# Nanobody variants against a DUF4440 domain-containing protein

The target, a DUF4440 domain-containing protein: MSVDIRPAILEMEQRRCAAMLSNDTRMLEQLLDTRLRFHHATGAVDDKPAYLTKMAAGRIAYVSISWTEEVVTELGKDAAVLTGRMATNVRVDGTEKHLDNRVCEVWSAQSGTWQLVVFQSTPVIQA

The starting nanobody, numbered sequentially along its chain: QVQLVESGGALVQPGGSLRLSCAASGFISIIDAMRWYRQAPGKEREWVAGIAAGTGSPSYEDSVKGRFTISRDDARNTVYLQMNSLKPEDTAVYYCAAIRILRGRVFRAYEYWGQGTQVTVSS

Here is the predicted structure of the unmutated complex.
Amino acid sequence: MSVDIRPAILEMEQRRCAAMLSNDTRMLEQLLDTRLRFHHATGAVDDKPAYLTKMAAGRIAYVSISWTEEVVTELGKDAAVLTGRMATNVRVDGTEKHLDNRVCEVWSAQSGTWQLVVFQSTPVIQA
Amino acid sequence: QVQLVESGGALVQPGGSLRLSCAASGFISIIDAMRWYRQAPGKEREWVAGIAAGTGSPSYEDSVKGRFTISRDDARNTVYLQMNSLKPEDTAVYYCAAIRILRGRVFRAYEYWGQGTQVTVSS
């Protein structure tokens, strides 16, 4: 089955963004690999159950998400890396924050659908 | 335009139950999620519970989990908050909000708000 990987990965990331904004944790469960390692900009790391629990409790509430500088790197037919710049307005434990991060995402199709395996962010420091 | 009307707020004793309703009208096809917030006197408005329009996934703030249940009736375009085992700290004005996700270069949550309904838990 021949599927262009770049449009597929970008579509999955758009679905992830929408699910984050709506707190759609059942959709997030479908998009996240069981091996998930979610590295927050603070250095905290969540696995899939921990991340979904925080989303289901409203502890992370996204207001807006923008992407720029997207690059998809194919690592064969069943793995890809998405990099770029992700700016968010988010409420974390009730506190409003603006985040501006360069991100690295590892996606896998080993389950039969593209799922996020690793999320890593590095804050962009502005003058 | 989406309009939201809350109802069901009342005075109840500790340990009691209430069901809040939020009726939506207007262009309801654009709603991506429904949420309940509350604001106690002198405090910031806080998120209480939500339900995603897509999968119907419910979510609950930790202090209400197990006591409150959010549900929806699509035929009536109404979302409910069943509140059991009420405590004095649940006293607040409860607001319903509808979330529309504007999709494009920027994904943005736009919020439509009701006017609120007062819940008072007092002996």
């Amino acid at each position: 089955m021949s599927v262009d990987i770049r449009p597929a990965i970008l579509e999955m990331e758009q679905r992830r963004c929408a699910a984050m904004l709506s707190n759609d944790t059942r959709m997030l469960e479908q998009l996240l690999d069981t091996r998930l390692r979610f590295h927050h900009a603070t250095g905290a790391v969540d696995d899939k159950p921990a991340y979904l629990t925080k989303m289901a409790a409203g502890r992370i509430a996204y207001v807006s998400i923008s992407w720029t500088e997207e690059v998809v790197t194919e690592l064969g037919k069943d793995a890809a890396v998405l990099t770029g710049r992700m700016a968010t307005n988010v409420r974390v434990d009730g506190t409003e924050k603006h985040l501006d991060n360069r991100v690295c995402e590892v996606w896998s199709a080993q389950s039969g659908t593209w799922q996020l395996v690793v999320f890593q962010s590095t804050p962009v420091i502005q003058a | 335009q989406v309009q939201l009307v809350e109802s069901g707020g009342a005075l109840v004793q500790p340990g009691g139950s209430l069901r809040l309703s939020c009726a939506a009208s207007g262009f309801i096809s654009i709603i991506d999620a429904m949420r309940w917030y509350r604001q106690a006197p002198g405090k910031e408005r806080e998120w209480v519970a939500g339900i995603a329009a897509g999968t119907g996934s419910p979510s609950y703030e930790d202090s209400v989990k197990g006591r409150f249940t959010i549900s929806r009736d699509d035929a009536r375009n109404t979302v409910y908050l069943q509140m059991n085992s009420l405590k004095p700290e649940d006293t607040a004005v409860y607001y319903c909000a509808a979330i529309r996700i504007l999709r494009g270069r920027v994904f943005r949550a736009y919020e439509y708000w009701g006017q609120g309904t007062q819940v008072t838990v007092s002996s």

All structures and binding outcomes here are computed predictions, with no experiment behind them.

## The CDR loops and target S22, D24 and S64

What does A52H do in the binder's CDR2?

Result: It is expected to reduce affinity sharply. A52 rests against target D24, and histidine keeps that contact and adds a hydrogen bond. However, binder A33 loses target S22, and binder T55 loses its packing and backbone hydrogen bond with D24. The ring probably crowds its neighbours out of place.

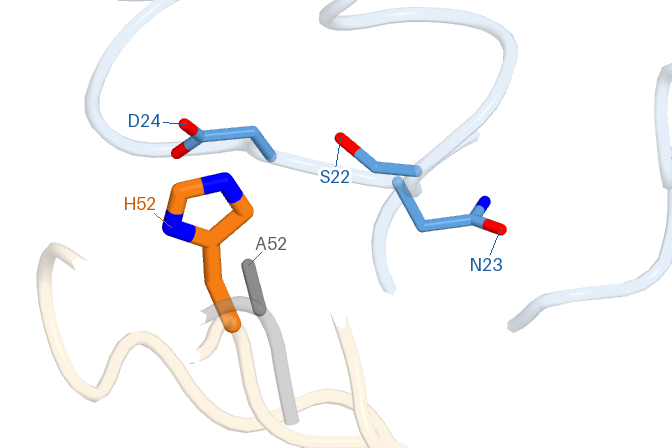
A52H beside target S22, N23 and D24, with the old side chain gray, the new one orange and target residues blue. Only one of the repeated predictions is pictured each time, with dashes for its possible hydrogen bonds; the text follows the consensus of the predictions, so the two can differ.

How does A33L + R108F fare, pairing CDR1 with CDR3?

Result: The design is predicted to bind far worse. In the baseline, binder A33 sits against target S22 and binder R108 against target S64. With both swaps, the nanobody cannot be placed reliably, so neither can be singled out.

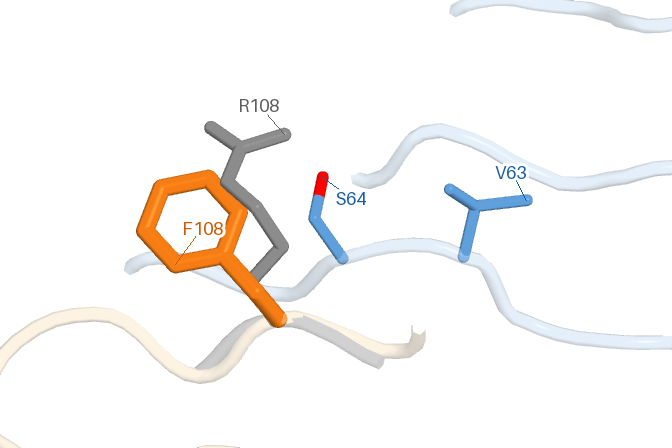
R108F with target V63 and S64.

What about R108H alone?

Result: This swap is expected to hurt. Histidine lies against target S64 just as arginine does, so the contacts leave the decline unexplained.

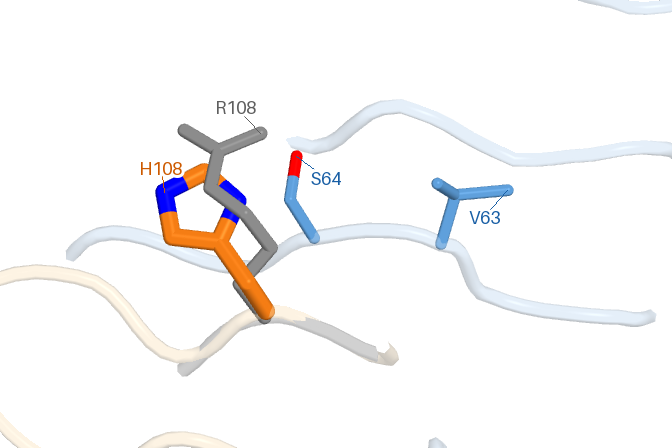
R108H with target V63 and S64.

## CDR2 and target D24 to M27

What happens with T55E?

Result: Binding is predicted to be worse. Binder T55 hydrogen-bonds to target D24 and nestles against D24, R26 and M27. Glutamate retains only a backbone hydrogen bond to R26, and binder S57 loses its bond to that residue's backbone. A longer, negative side chain plausibly fits poorly beside the acidic D24.

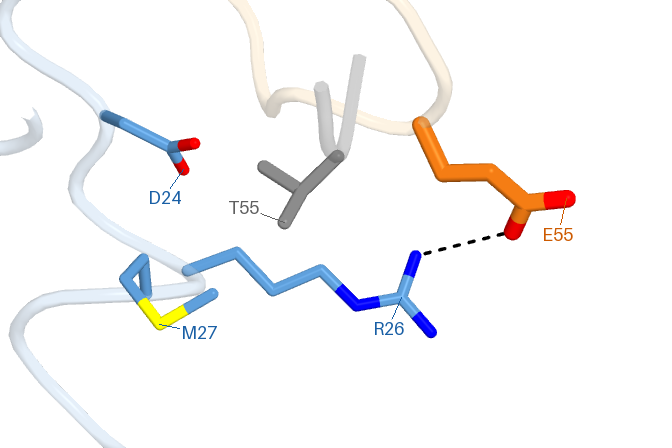
T55E with target D24, R26 and M27.

And S57A, two positions along?

Result: It is expected to enhance affinity, and it becomes the baseline. Serine hydrogen-bonds to target D24 and the backbone of R26. Alanine gives up both bonds but stays packed against both residues. Burying a hydroxyl means stripping away its water, and these bonds may not repay that cost.

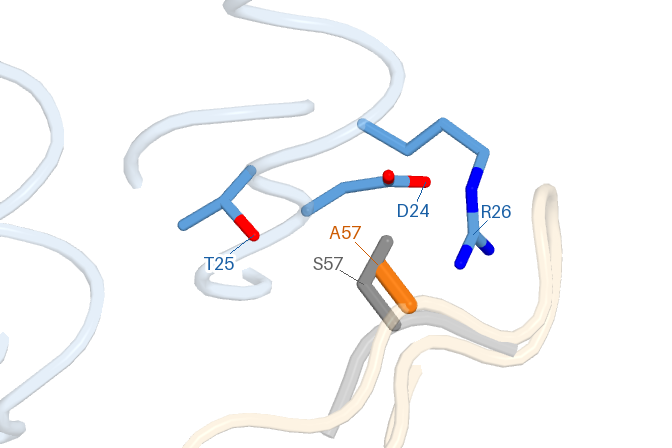
S57A with target D24, T25 and R26.

## Around target A18 to R26

What follows from R103M in CDR3?

Result: The swap is expected to hurt badly. Arginine only grazes target A18, yet with methionine the model finds no dependable binding arrangement. So slight a contact does not account for the effect.

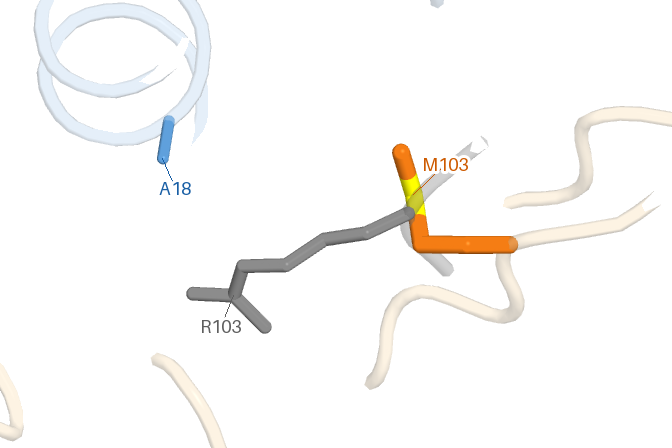
R103M near target A18, with the variant laid onto the earlier design's pose.

How does R35Q + I101M compare with the baseline?

Result: It is predicted to bind much worse. Binder R35 hydrogen-bonds to target N23 and the backbone of L21, while binder I101 covers target A18 and L21. The new design's placement is uncertain. Glutamine's shorter reach or the loss of isoleucine's branched shape could be responsible.

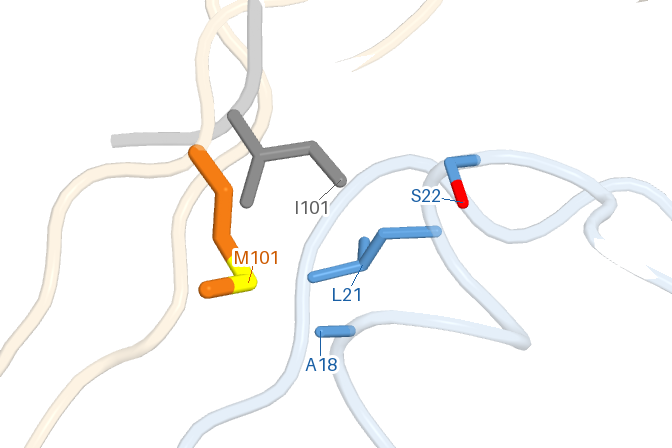
I101M with target A18, L21 and S22.

What if CDR2 takes two amides, G54N + T55Q?

Result: The pair is expected to reduce affinity greatly. Binder G54 brushes target D24, whereas N54 makes no lasting contact. Q55 trades threonine's hydrogen bonds and packing for a faint touch on target R26, and binder A57 loses both D24 and R26. The loop appears to lift away.

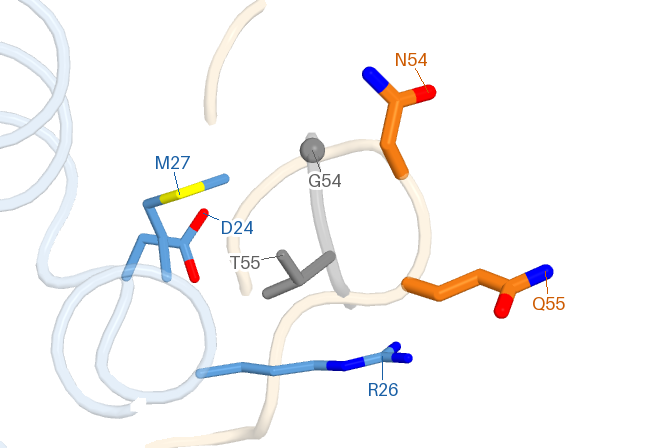
G54N + T55Q with target D24, R26 and M27.

## CDR3 and the flanking contacts

Where does S59L + I101N + A109L lead?

Result: This design is predicted to bind far worse. In the baseline, binder S59 meets target A56, I101 meets target A18 and L21, and A109 pairs backbone to backbone with target V63. The variant has no trustworthy pose. Placing polar asparagine on a nonpolar patch is one possible cause among the three swaps.

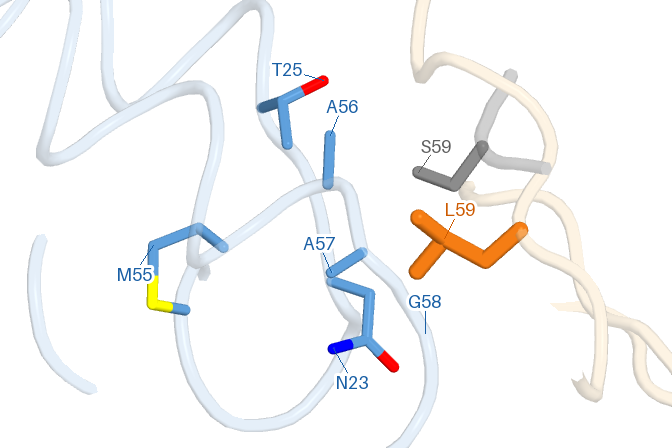
S59L with target N23, T25 and M55 to G58.

What does I99V + F107M do within CDR3?

Result: The pair is expected to help, and both swaps join the baseline. V99, like isoleucine, only skims target L21. M107 preserves phenylalanine's packing against target Q14, C17, A18 and L21, along with its backbone bond to I65. Flexible methionine may fit this helical surface more comfortably, but the swaps are not separated and the contacts show no clear gain. Indeed, binder R35 loses its bond to target N23, and binder T55 its backbone bond to target D24.

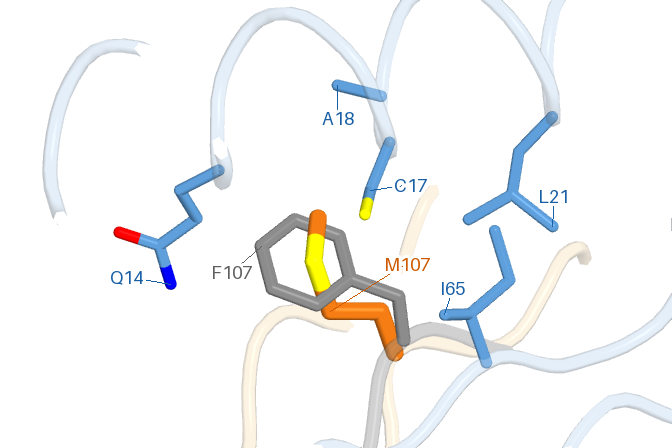
F107M with target Q14, C17, A18, L21 and I65.

How does A33L behave on its own?

Result: It is expected to reduce affinity steeply. Leucine still touches target S22, but binder T55 stops packing against target D24, and the binder's framework residue Y60 loses its backbone bond to target A56. Extra bulk may shift the whole nanobody, which could also contribute to the outcome of A33L + R108F.

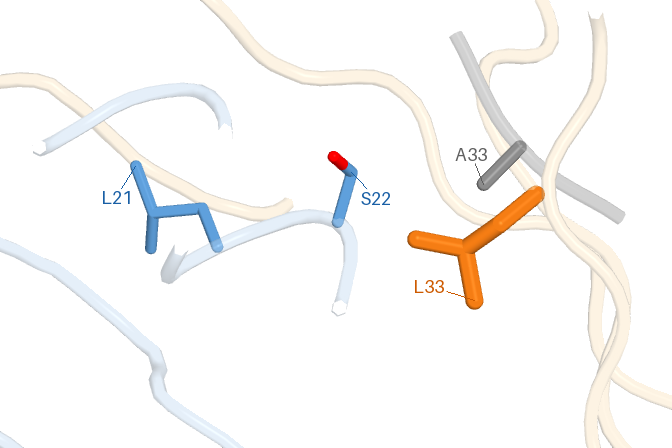
A33L with target L21 and S22.

## CDR2 and the target's strand edge

What comes of A53T?

Result: The design is predicted to bind about as well as the baseline, which stays. Neither side chain touches the target consistently, which probably explains the tolerance. Binder R35 regains its bond to target N23 without evident benefit.

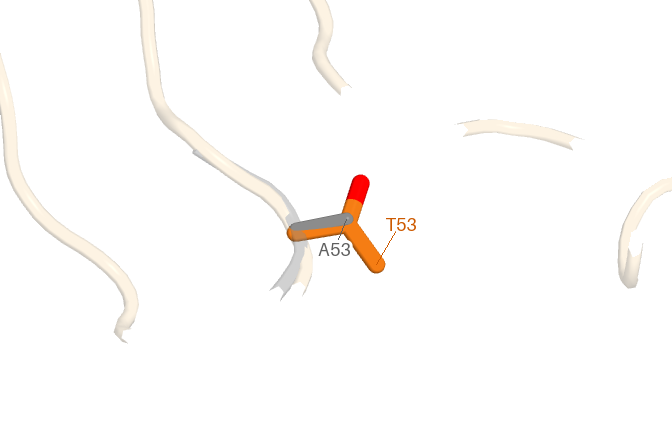
A53T, with no target residue near enough to be drawn.

What about A57T + R108K + A109F on the binder?

Result: Together they are expected to hurt severely. T57 keeps target R26 but loses D24. K108 still meets target S64, and F109 adds packing to its backbone bond with target V63. CDR3 seems to rearrange: binder V106 leaves target S66, while binder R105 gains hydrogen bonds to the backbone of target W67 and a salt bridge to E70. New contacts need not mean a better fit.

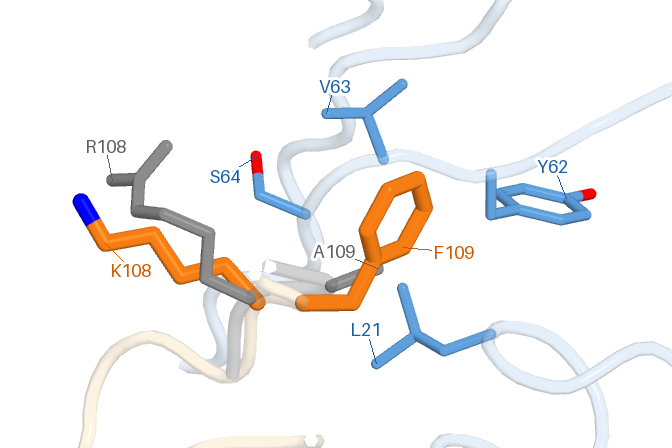
R108K + A109F with target L21, Y62, V63 and S64.

How does CDR2 respond to G54T + T55S?

Result: Affinity is expected to stay about level, and the swaps are not kept. T54 lightly touches target D24 and M27. S55 no longer packs against those two, but retains the hydrogen bonds to target D24 and R26, and binder R35 recovers target N23. Set beside glutamate and glutamine, serine suggests that a small hydroxyl side chain suits position 55.

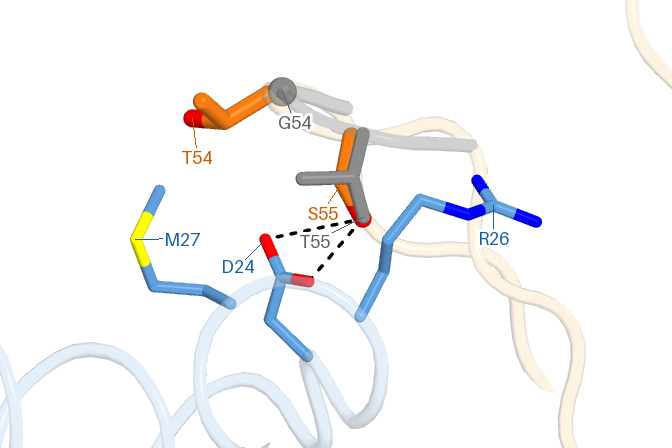
G54T + T55S with target D24, R26 and M27.

What is the effect of R35L + M107V?

Result: Binding is predicted to be much worse. Leucine cannot supply arginine's hydrogen bond to the backbone of target L21 and has no stable target contact. The shorter V107 holds target C17, A18 and the I65 backbone bond, but loses Q14 and L21. Binder R103 gains a salt bridge to target E11 while approaching the like-charged R15, and binder G104 bonds to target Q14. A looser hold on L21 from both positions may be the cost.

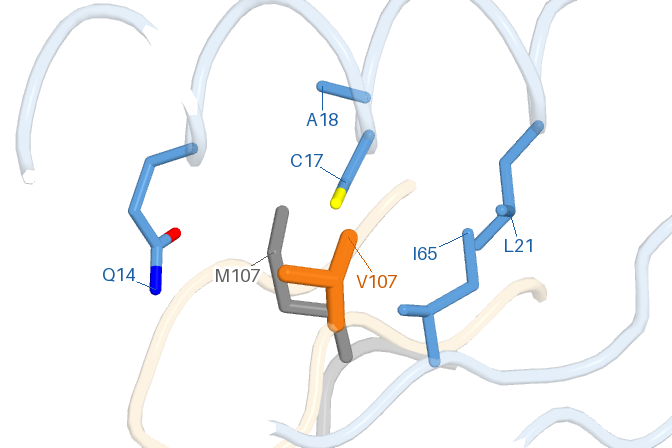
M107V with target Q14, C17, A18, L21 and I65.

How does G54L + P58T + R108E fare?

Result: It is predicted to bind better and becomes the baseline. L54 grazes target M27 as well as D24. T58 keeps proline's light touch on target T25 but not R26. E108 lies against target S64 as arginine does, despite the reversed charge. These small differences neither explain the gain nor show which swap supplies it.

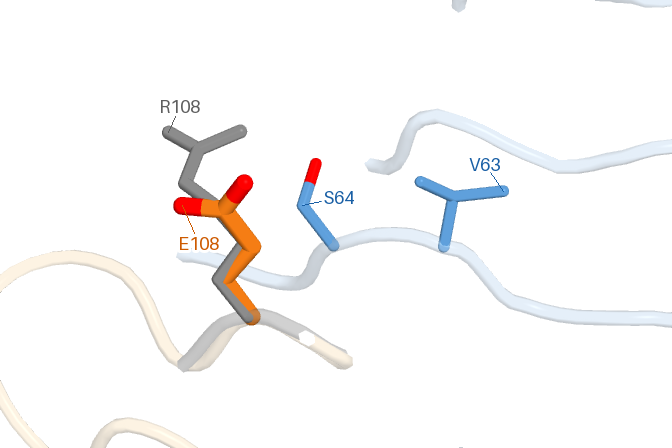
R108E with target V63 and S64.

## The whole interface

The best design carries G54L + S57A + P58T + I99V + F107M + R108E. Its interface is modelled with confidence, and it is predicted to bind far better than the start.

Its sequence: QVQLVESGGALVQPGGSLRLSCAASGFISIIDAMRWYRQAPGKEREWVAGIAALTGATSYEDSVKGRFTISRDDARNTVYLQMNSLKPEDTAVYYCAAVRILRGRVMEAYEYWGQGTQVTVSS

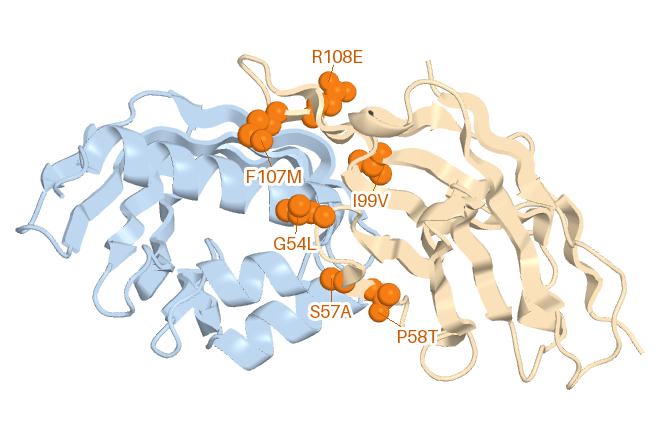
The final complex, with the target pale blue, the binder pale orange and side chains that differ from the start as orange spheres.

What does this target want from a binder? The predictions favor nonpolar cover for target C17, A18 and L21, supplied by binder I101 and M107. They favor backbone pairing from binder M107 and A109 to target I65 and V63, and a long hydrogen-bond donor, binder R35, reaching target L21 and N23. Binder W47, S59 and Y60 hold target A56 to G58.

Around target S22 to M27, the predictions favor small binder residues: alanine at 33, 52 and 57, and threonine or serine at 55. Binder position 54 has room for more, and 108 need not be positive, though histidine is disfavored there.

They argue against bulk at binder 33 or 52, long side chains at 55 and methionine at 103. Replacing R35 or I101, or shortening 107 to valine, also looks unfavorable, although that evidence comes only from combined swaps.